Biochemist: The target is the P pilus assembly chaperone PapD from Comamonadaceae, possibly just one domain of it: MRSSLIAIAVAISACTTASATSSISFEADGYLLDVTVGDDSRPSIAALSFGMPGGKQSVVIPMRHIKVEAFDTQQKVLLLRFINPGDSTLPKDFILSVRNDAGVLTIDGKSSSGRFSWGV

The starting binder is a 119-residue nanobody: EVQLVESGGGLVQPGGSLRLSCAASGFIFDLSLMSWVRQAPGKGLEWVATIIPLVGETDYVDSVKGRFTISRDNAKKSLYLQMNSLRAEDTAVYYCAKVLGLRGYYDYRGQGTLVTVSS

A model of the two together, with the target as the first chain:
Amino acid sequence: MRSSLIAIAVAISACTTASATSSISFEADGYLLDVTVGDDSRPSIAALSFGMPGGKQSVVIPMRHIKVEAFDTQQKVLLLRFINPGDSTLPKDFILSVRNDAGVLTIDGKSSSGRFSWGV
Amino acid sequence: EVQLVESGGGLVQPGGSLRLSCAASGFIFDLSLMSWVRQAPGKGLEWVATIIPLVGETDYVDSVKGRFTISRDNAKKSLYLQMNSLRAEDTAVYYCAKVLGLRGYYDYRGQGTLVTVSS
Repeated sequence: MRSSLIAIAVAISACTTASATSSISFEADGYLLDVTVGDDSRPSIAALSFGMPGGKQSVVIPMRHIKVEAFDTQQKVLLLRFINPGDSTLPKDFILSVRNDAGVLTIDGKSSSGRFSWGV
Repeated sequence: EVQLVESGGGLVQPGGSLRLSCAASGFIFDLSLMSWVRQAPGKGLEWVATIIPLVGETDYVDSVKGRFTISRDNAKKSLYLQMNSLRAEDTAVYYCAKVLGLRGYYDYRGQGTLVTVSS
């Protein structure tokens, strides 16, 4: 005879994001780029987080240093360019090119091909 | 493996035209930045032109602006350089290059194609 009920205390996270935004991402060769998309009537990029190989903590890239050459959520294209302004806490210059679920990251004299998730 | 094969070079008189081609394989061509670079006899590599994927924006070294046109065909995985109004100083081996960085890092593994402009 049996089993007792286990009461599981669920820790309720008080961390609520103030944003109703969606997140899209690229992953290849240990790089991880998370792109936060604004939810206005014309999609725009609100934030970019960059993770280096080796499990280092991700860095938020100031959007003033990002040039968005293309961003179209219906055609599923993205082209981002980052030029480091001389800040050693930020990654080296990079380019991310995306069509559909395929992307290419070019950084530090190397090219990494990987998967891009549009969040749906 | 990355492969780049240039063709279309030859001997041409000043003021003439040539169209260079580059067949690419072994990487995602249509998402890659591509360039033409050249090496004149006895000189180092010189960047000539770049084409950005997806949007097709182009840029050129000042000495060829208005004379040269870079283009790509993603279905054929091919890069082109239309060279018009050729001058003796355009004489060089021309290489197709995959761009590896915004500050002049290139993968130019092909044999190149020789352009000779006789004066």

Where do they meet?

Structural biologist: Mostly on the target's strands. Numbering each chain sequentially, with no antibody scheme, the binder's CDR1 loop lies against target Ile95, Ser97 and Val104, CDR2 near target Glu69, Val77 and Arg99, and CDR3 against target Asp93, Ile95 and Gly109. All structures and outcomes here are computed predictions, not measurements.

Biochemist: Summarise what L31Q, V55I and L100M together mean for binding.

Structural biologist: Binder Leu31 has a backbone hydrogen bond to target Ser97 and nestles among Ser97, Val98, Ala102, Gly103 and Val104. Val55 grazes target Glu69, Ala70 and Leu79, and Leu100 pairs backbones with target Gly109. Predicted binding is greatly reduced, with no reliable pose. Polar glutamine may suit Leu31's largely nonpolar niche poorly, but any of the three could be responsible.

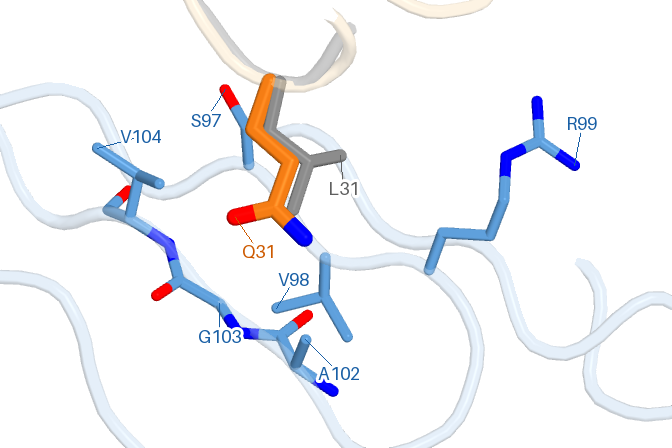
L31Q overlaid on the earlier pose near target Ser97 and Val104, with the old side chain gray, the new one orange and target residues blue. Dashes in these pictures mark polar contacts in a single prediction; only those that persist from model to model count as bonds in the text.

Biochemist: How would L54V change engagement?

Structural biologist: Leu54, in CDR2, rests on target Val77 and Arg99. The substitution weakens predicted engagement and leaves the pose uncertain. Valine is one carbon shorter and probably cannot fill the same space.

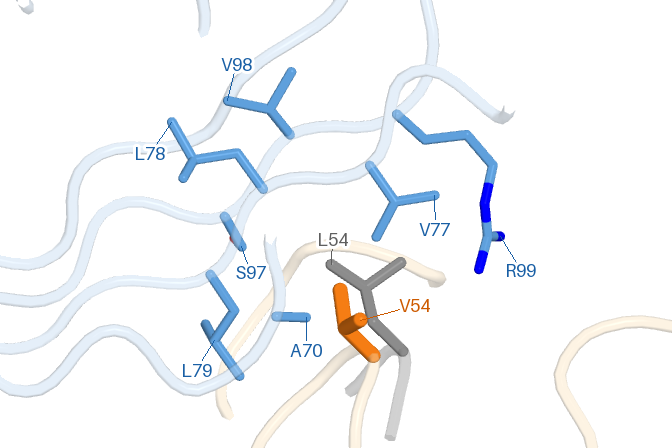
L54V beside target Val77, Leu79 and Arg99.

Biochemist: Does L31F with R103A undermine what the working design, our best so far, does well?

Structural biologist: Leu31 occupies its niche by target Val98, and Arg103 in CDR3 forms a salt bridge with target Asp93. Yes, the prediction is far worse, with no convincing placement. Phenylalanine may crowd the niche and alanine cannot pair with aspartate, though their effects are inseparable here.

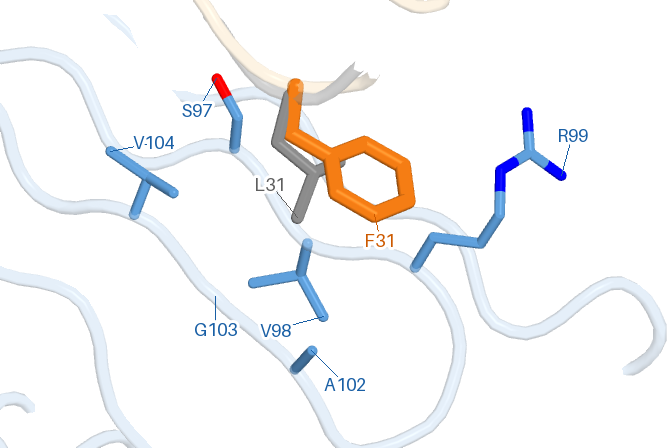
L31F overlaid on the earlier pose, by target Val98 and Val104.

Biochemist: What affinity change is expected from L33F, P53D and T58K?

Structural biologist: Binder Leu33 touches target Ile95, Pro53 skims target Leu79 and Ser97, and Thr58 has no lasting contact. Expected affinity hardly moves. Phe33 adds target Leu79 and Arg81, Asp53 forms a salt bridge with target Arg99, and Lys58 stays free. Binder Leu100 loses its backbone hydrogen bond, so gains and losses may cancel. The start remains the working design.

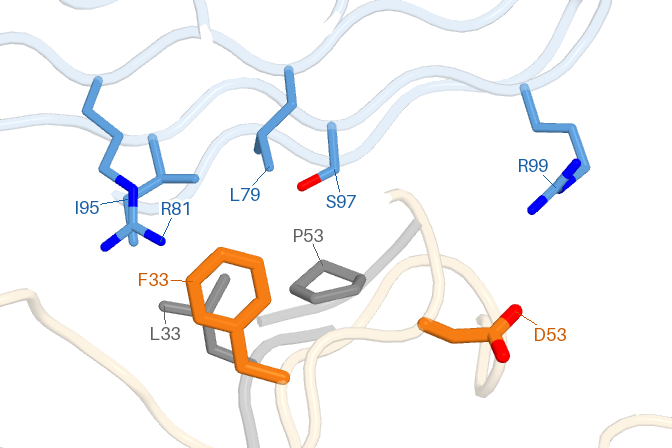
L33F and P53D with target Leu79, Arg81, Ile95 and Arg99.

Biochemist: What is the binding consequence of Y105N?

Structural biologist: Tyr105, in CDR3, leans on target Gly109. Predicted binding is essentially unaltered, and the mutant is not kept. Asn105 only brushes that glycine and Leu100's backbone bond to it disappears, suggesting neither contact is decisive.

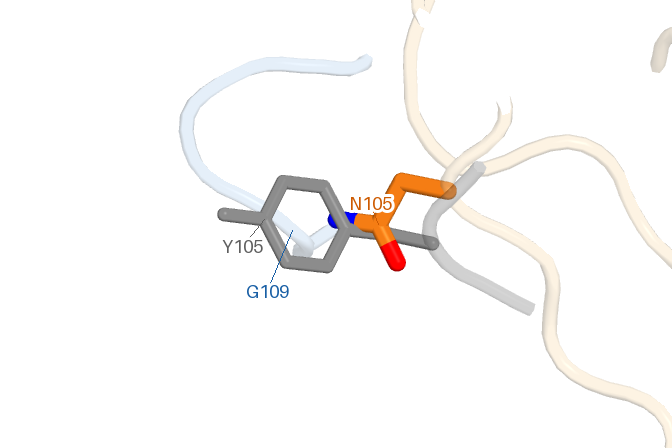
Y105N next to target Gly109.

Biochemist: How would I52L affect engagement?

Structural biologist: Ile52, in CDR2, scarcely reaches target Leu79 and Arg81. The substitution strengthens predicted engagement, giving a new working design. Leu52 settles against target Glu69 and Leu79, while binder Pro53 gains target Leu79 and binder Leu102 gains target Arg81 and Ile83. Leucine and isoleucine differ in where they branch, so shape is the likely explanation.

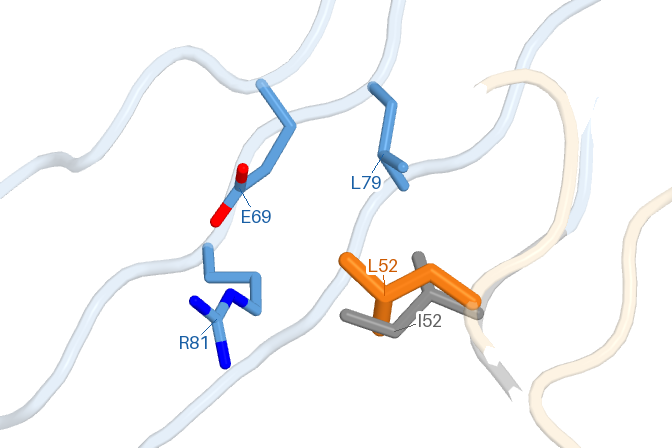
I52L among target Glu69, Leu79 and Arg81.

Biochemist: Do L52W, V55Y and L100A undermine that design?

Structural biologist: Leu52 sits on target Glu69 and Leu79, Val55 lightly touches the same patch, and Leu100 meets target Gly109. Yes, severely, in the prediction, and no dependable pose emerges. Two large rings may overfill the CDR2 interface, while alanine offers CDR3 less packing surface.

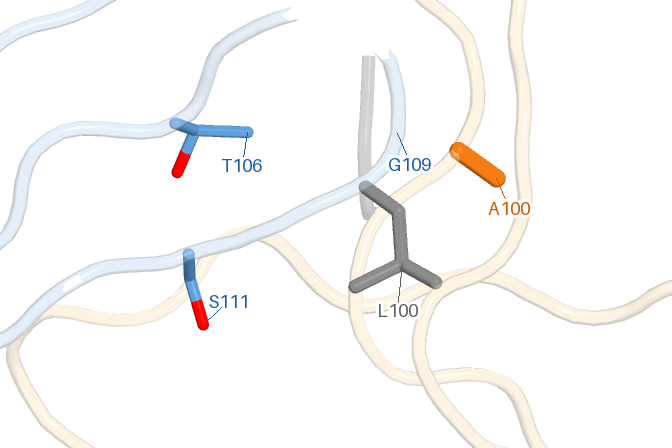
L100A near target Thr106, Gly109 and Ser111.

Biochemist: What is the expected affinity change for L31W, L54Y and L100N?

Structural biologist: These leucines contact the target's Val98 niche, Val77 and Gly109, respectively. A large decrease is expected. There is no trustworthy pose to interpret, but the aromatic replacements may be too bulky for spaces that accommodate leucine.

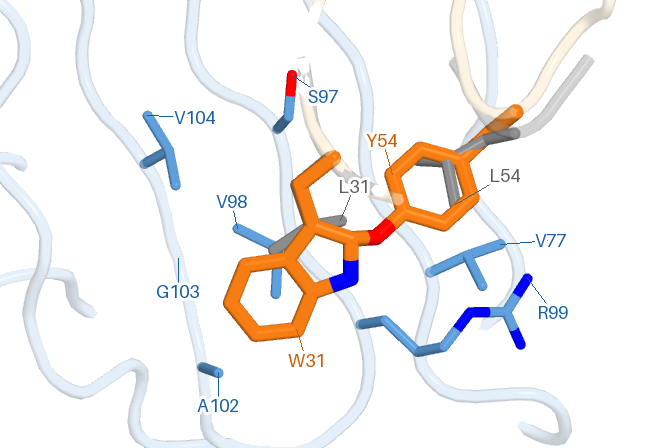
L31W and L54Y overlaid on the earlier pose, by target Val77, Arg99 and Val104.

Biochemist: Summarise the effect of L33Q, L52N and R103N.

Structural biologist: Leu33 touches target Ile95, and Leu52 target Glu69 and Leu79. Arg103 pairs with target Asp93 and hydrogen-bonds to the target's Asn84 backbone. Predicted binding is reduced. Asn52 hydrogen-bonds to target Glu69, but Gln33 makes only glancing contact and Asn103 disengages. One new polar bond apparently cannot repay the lost packing and salt bridge.

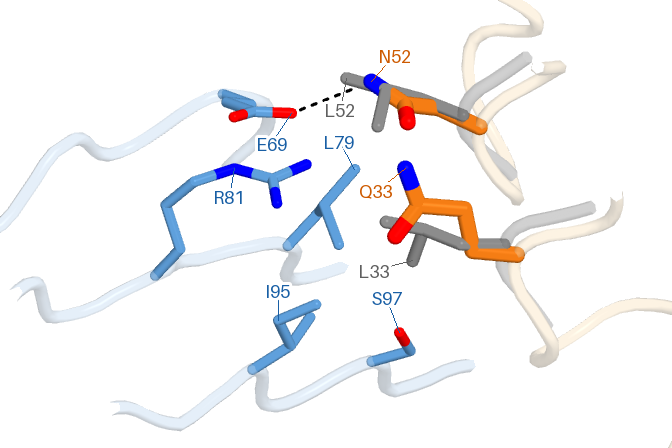
L52N and L33Q with target Glu69, Leu79 and Ile95.

Biochemist: How would L54I, E57K and G101Q change engagement?

Structural biologist: Binder Leu54 rests on target Val77, Glu57 lies near the similarly negative target Glu69, and Gly101 grazes target Thr106. Modelled engagement strengthens, and all three are carried forward. Ile54 adds target Ser97, while Gln101 remains peripheral. Lys57 plausibly relieves the repulsion between acids, although it approaches the target's positive Lys67. No single substitution can take the credit.

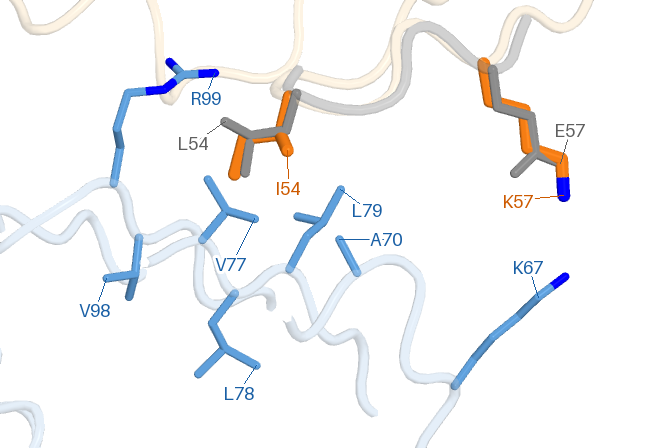
L54I and E57K near target Lys67, Val77 and Leu79.

Biochemist: Do L52I, L100S and L102Y undercut this working design?

Structural biologist: Leu52 contacts target Glu69 and Leu79, Leu100 target Gly109, and Leu102 target Arg81, Ile83 and Ile95. Yes, predicted binding falls sharply. Ser100 hydrogen-bonds to the target backbone at Gly109 and Lys110, but Ile52 and Tyr102 hardly reach the surface, and binder Arg103 loses its salt bridge. Those losses probably outweigh the new bonds.

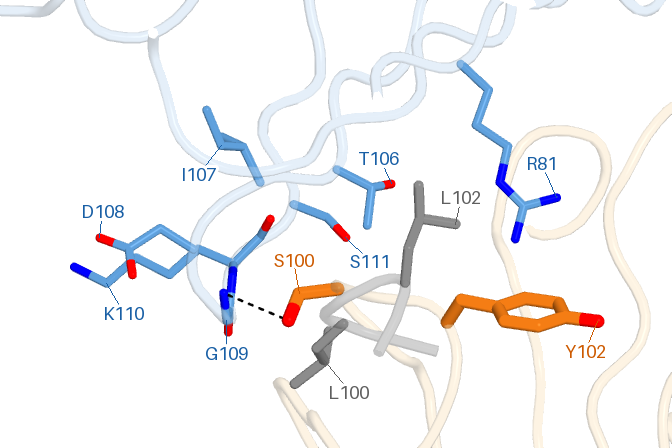
L100S and L102Y with target Arg81, Gly109 and Lys110.

Biochemist: What should I54E do to affinity?

Structural biologist: Ile54 lies against target Val77 and Ser97. A large decrease is predicted, even though Glu54 still touches Val77 and forms a salt bridge with target Arg99. The contacts alone don't explain it. Perhaps stripping water from a charge beside a hydrophobic patch costs more than the bridge returns.

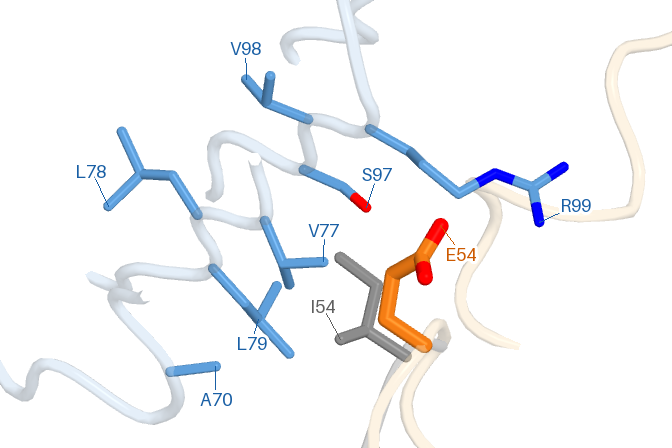
I54E beside target Val77, Ser97 and Arg99.

Biochemist: Sum up I28V, L31V and V55K for binding.

Structural biologist: Ile28, in CDR1, meets target Val104, Leu31 fills the adjoining niche, and Val55 now contacts target Glu69. Computed binding is greatly reduced, without a settled pose. The shorter valines may underfill the CDR1 interface, though the lysine could also contribute.

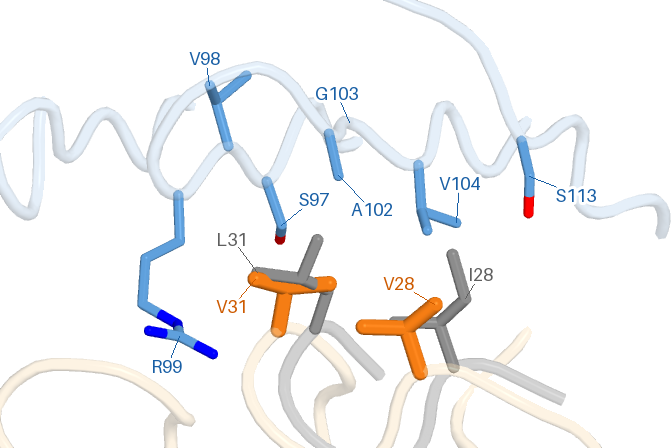
L31V and I28V by target Ser97, Val98 and Val104.

Biochemist: How would Y105N with D107Q alter engagement?

Structural biologist: Tyr105 still leans on target Gly109, while Asp107, also in CDR3, has no stable target partner. The pair strengthens predicted engagement and joins the working design. Neither new residue holds a contact, so the effect seems indirect. Binder Ile54 and Val55 gain target Leu79, and binder Lys98 hydrogen-bonds to target Ser111, while some packing on target Val77, Arg81 and Ile95 goes. Y105N alone was neutral, hinting at D107Q or the combination, but that was in a different background.

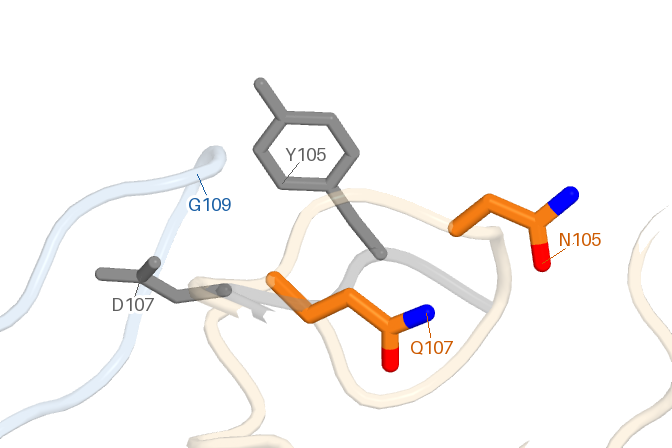
Y105N and D107Q shown with target Gly109.

Biochemist: Does I28V with L102Q undermine that arrangement?

Structural biologist: Ile28 touches target Val104, and Leu102 sits among target Ile83, Asp93, Phe94 and Ile95. Yes, the predicted loss is large. Val28 retains its contact. Gln102 hydrogen-bonds to the target backbone at Phe82 and Phe94, but packs only against Ile95, and CDR2 loses contacts with target Leu79. Poorer hydrophobic coverage at 102 is a plausible cause, though not isolated.

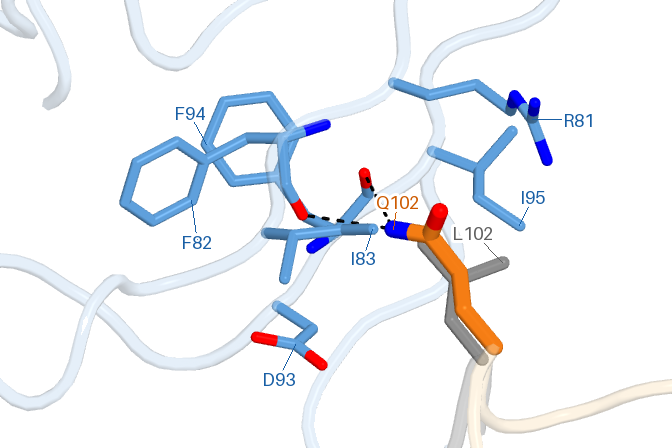
L102Q amid target Phe82, Ile83, Phe94 and Ile95.

Biochemist: What affinity change is expected for I28K, V99T and R103H?

Structural biologist: Binder Ile28 contacts target Val104, Val99 skims target Thr106, and Arg103 holds target Asn84 and Asp93. Expected affinity drops steeply, and the binder has no credible placement. Lysine brings charge to a nonpolar contact, and histidine is shorter than arginine and mostly neutral; either might matter.

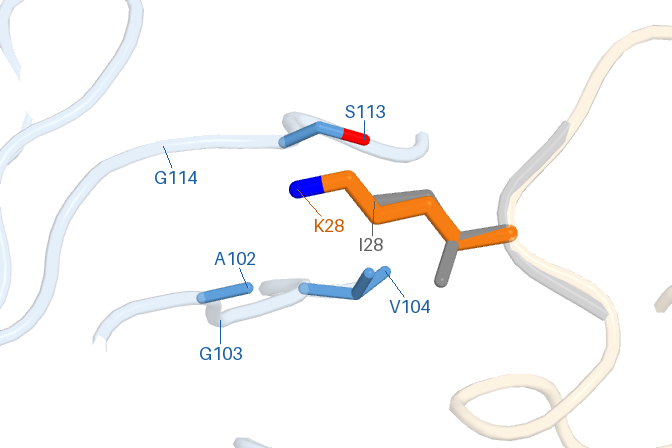
I28K overlaid on the earlier pose, near target Val104 and Ser113.

Biochemist: And the binding consequence of L102V with Y106I?

Structural biologist: Leu102 covers the target patch around Ile83 and Ile95, while binder Tyr106 has no persistent contact. Predicted binding is greatly reduced. Val102 merely brushes target Arg81, Ile106 stays unengaged, and Leu100's backbone bond to target Gly109 goes. Valine is probably too short, although replacing Tyr106 might also reshape the loop.

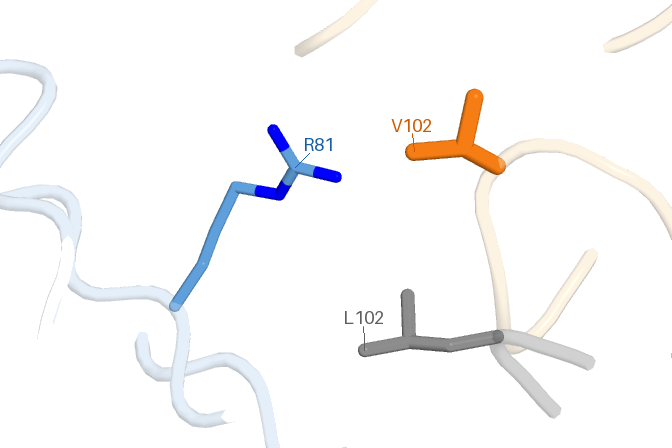
L102V near target Arg81, with the old binder overlaid on the new pose.

Biochemist: Which design comes out best overall?

Structural biologist: The one carrying I52L, L54I, E57K, G101Q, Y105N and D107Q, predicted to bind far better than the start, with a confidently modelled interface: EVQLVESGGGLVQPGGSLRLSCAASGFIFDLSLMSWVRQAPGKGLEWVATILPIVGKTDYVDSVKGRFTISRDNAKKSLYLQMNSLRAEDTAVYYCAKVLQLRGNYQYRGQGTLVTVSS

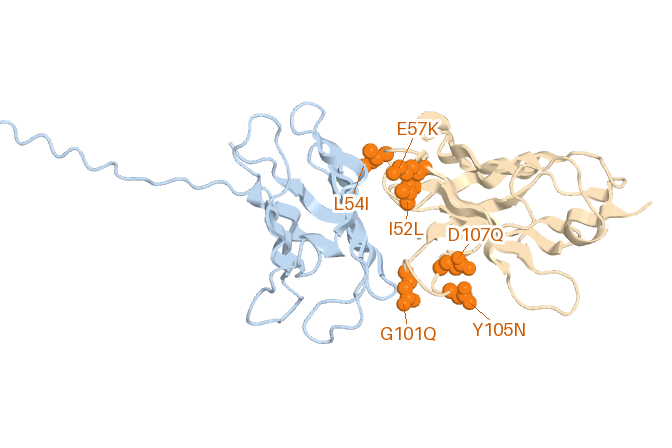
The final complex, with the target pale blue, the binder pale orange and side chains that differ from the start as orange spheres.

Biochemist: So what does this target want from a binder?

Structural biologist: The predictions favor well-fitted aliphatic side chains in all three loops. In CDR1, that means Ile28 on target Val104 and Leu31 in the neighbouring niche. In CDR2, it means Leu52, Ile54 and Val55 around target Leu79. In CDR3, it means Leu100 at target Gly109 and Leu102 on target Ile83 and Ile95. Around these they favor positive side chains: Arg103 paired with target Asp93, Lys98 hydrogen-bonded to target Ser111, and Lys57, which forms a salt bridge with target Glu69 in the final model.

They disfavor isoleucine at binder position 52, and valine or glutamate at 54. Mutants with shorter, aromatic or polar residues at 31 or 102 also fare badly, though always alongside other substitutions. Above all, the predictions argue against trading snug hydrophobic packing for an extra hydrogen bond or salt bridge.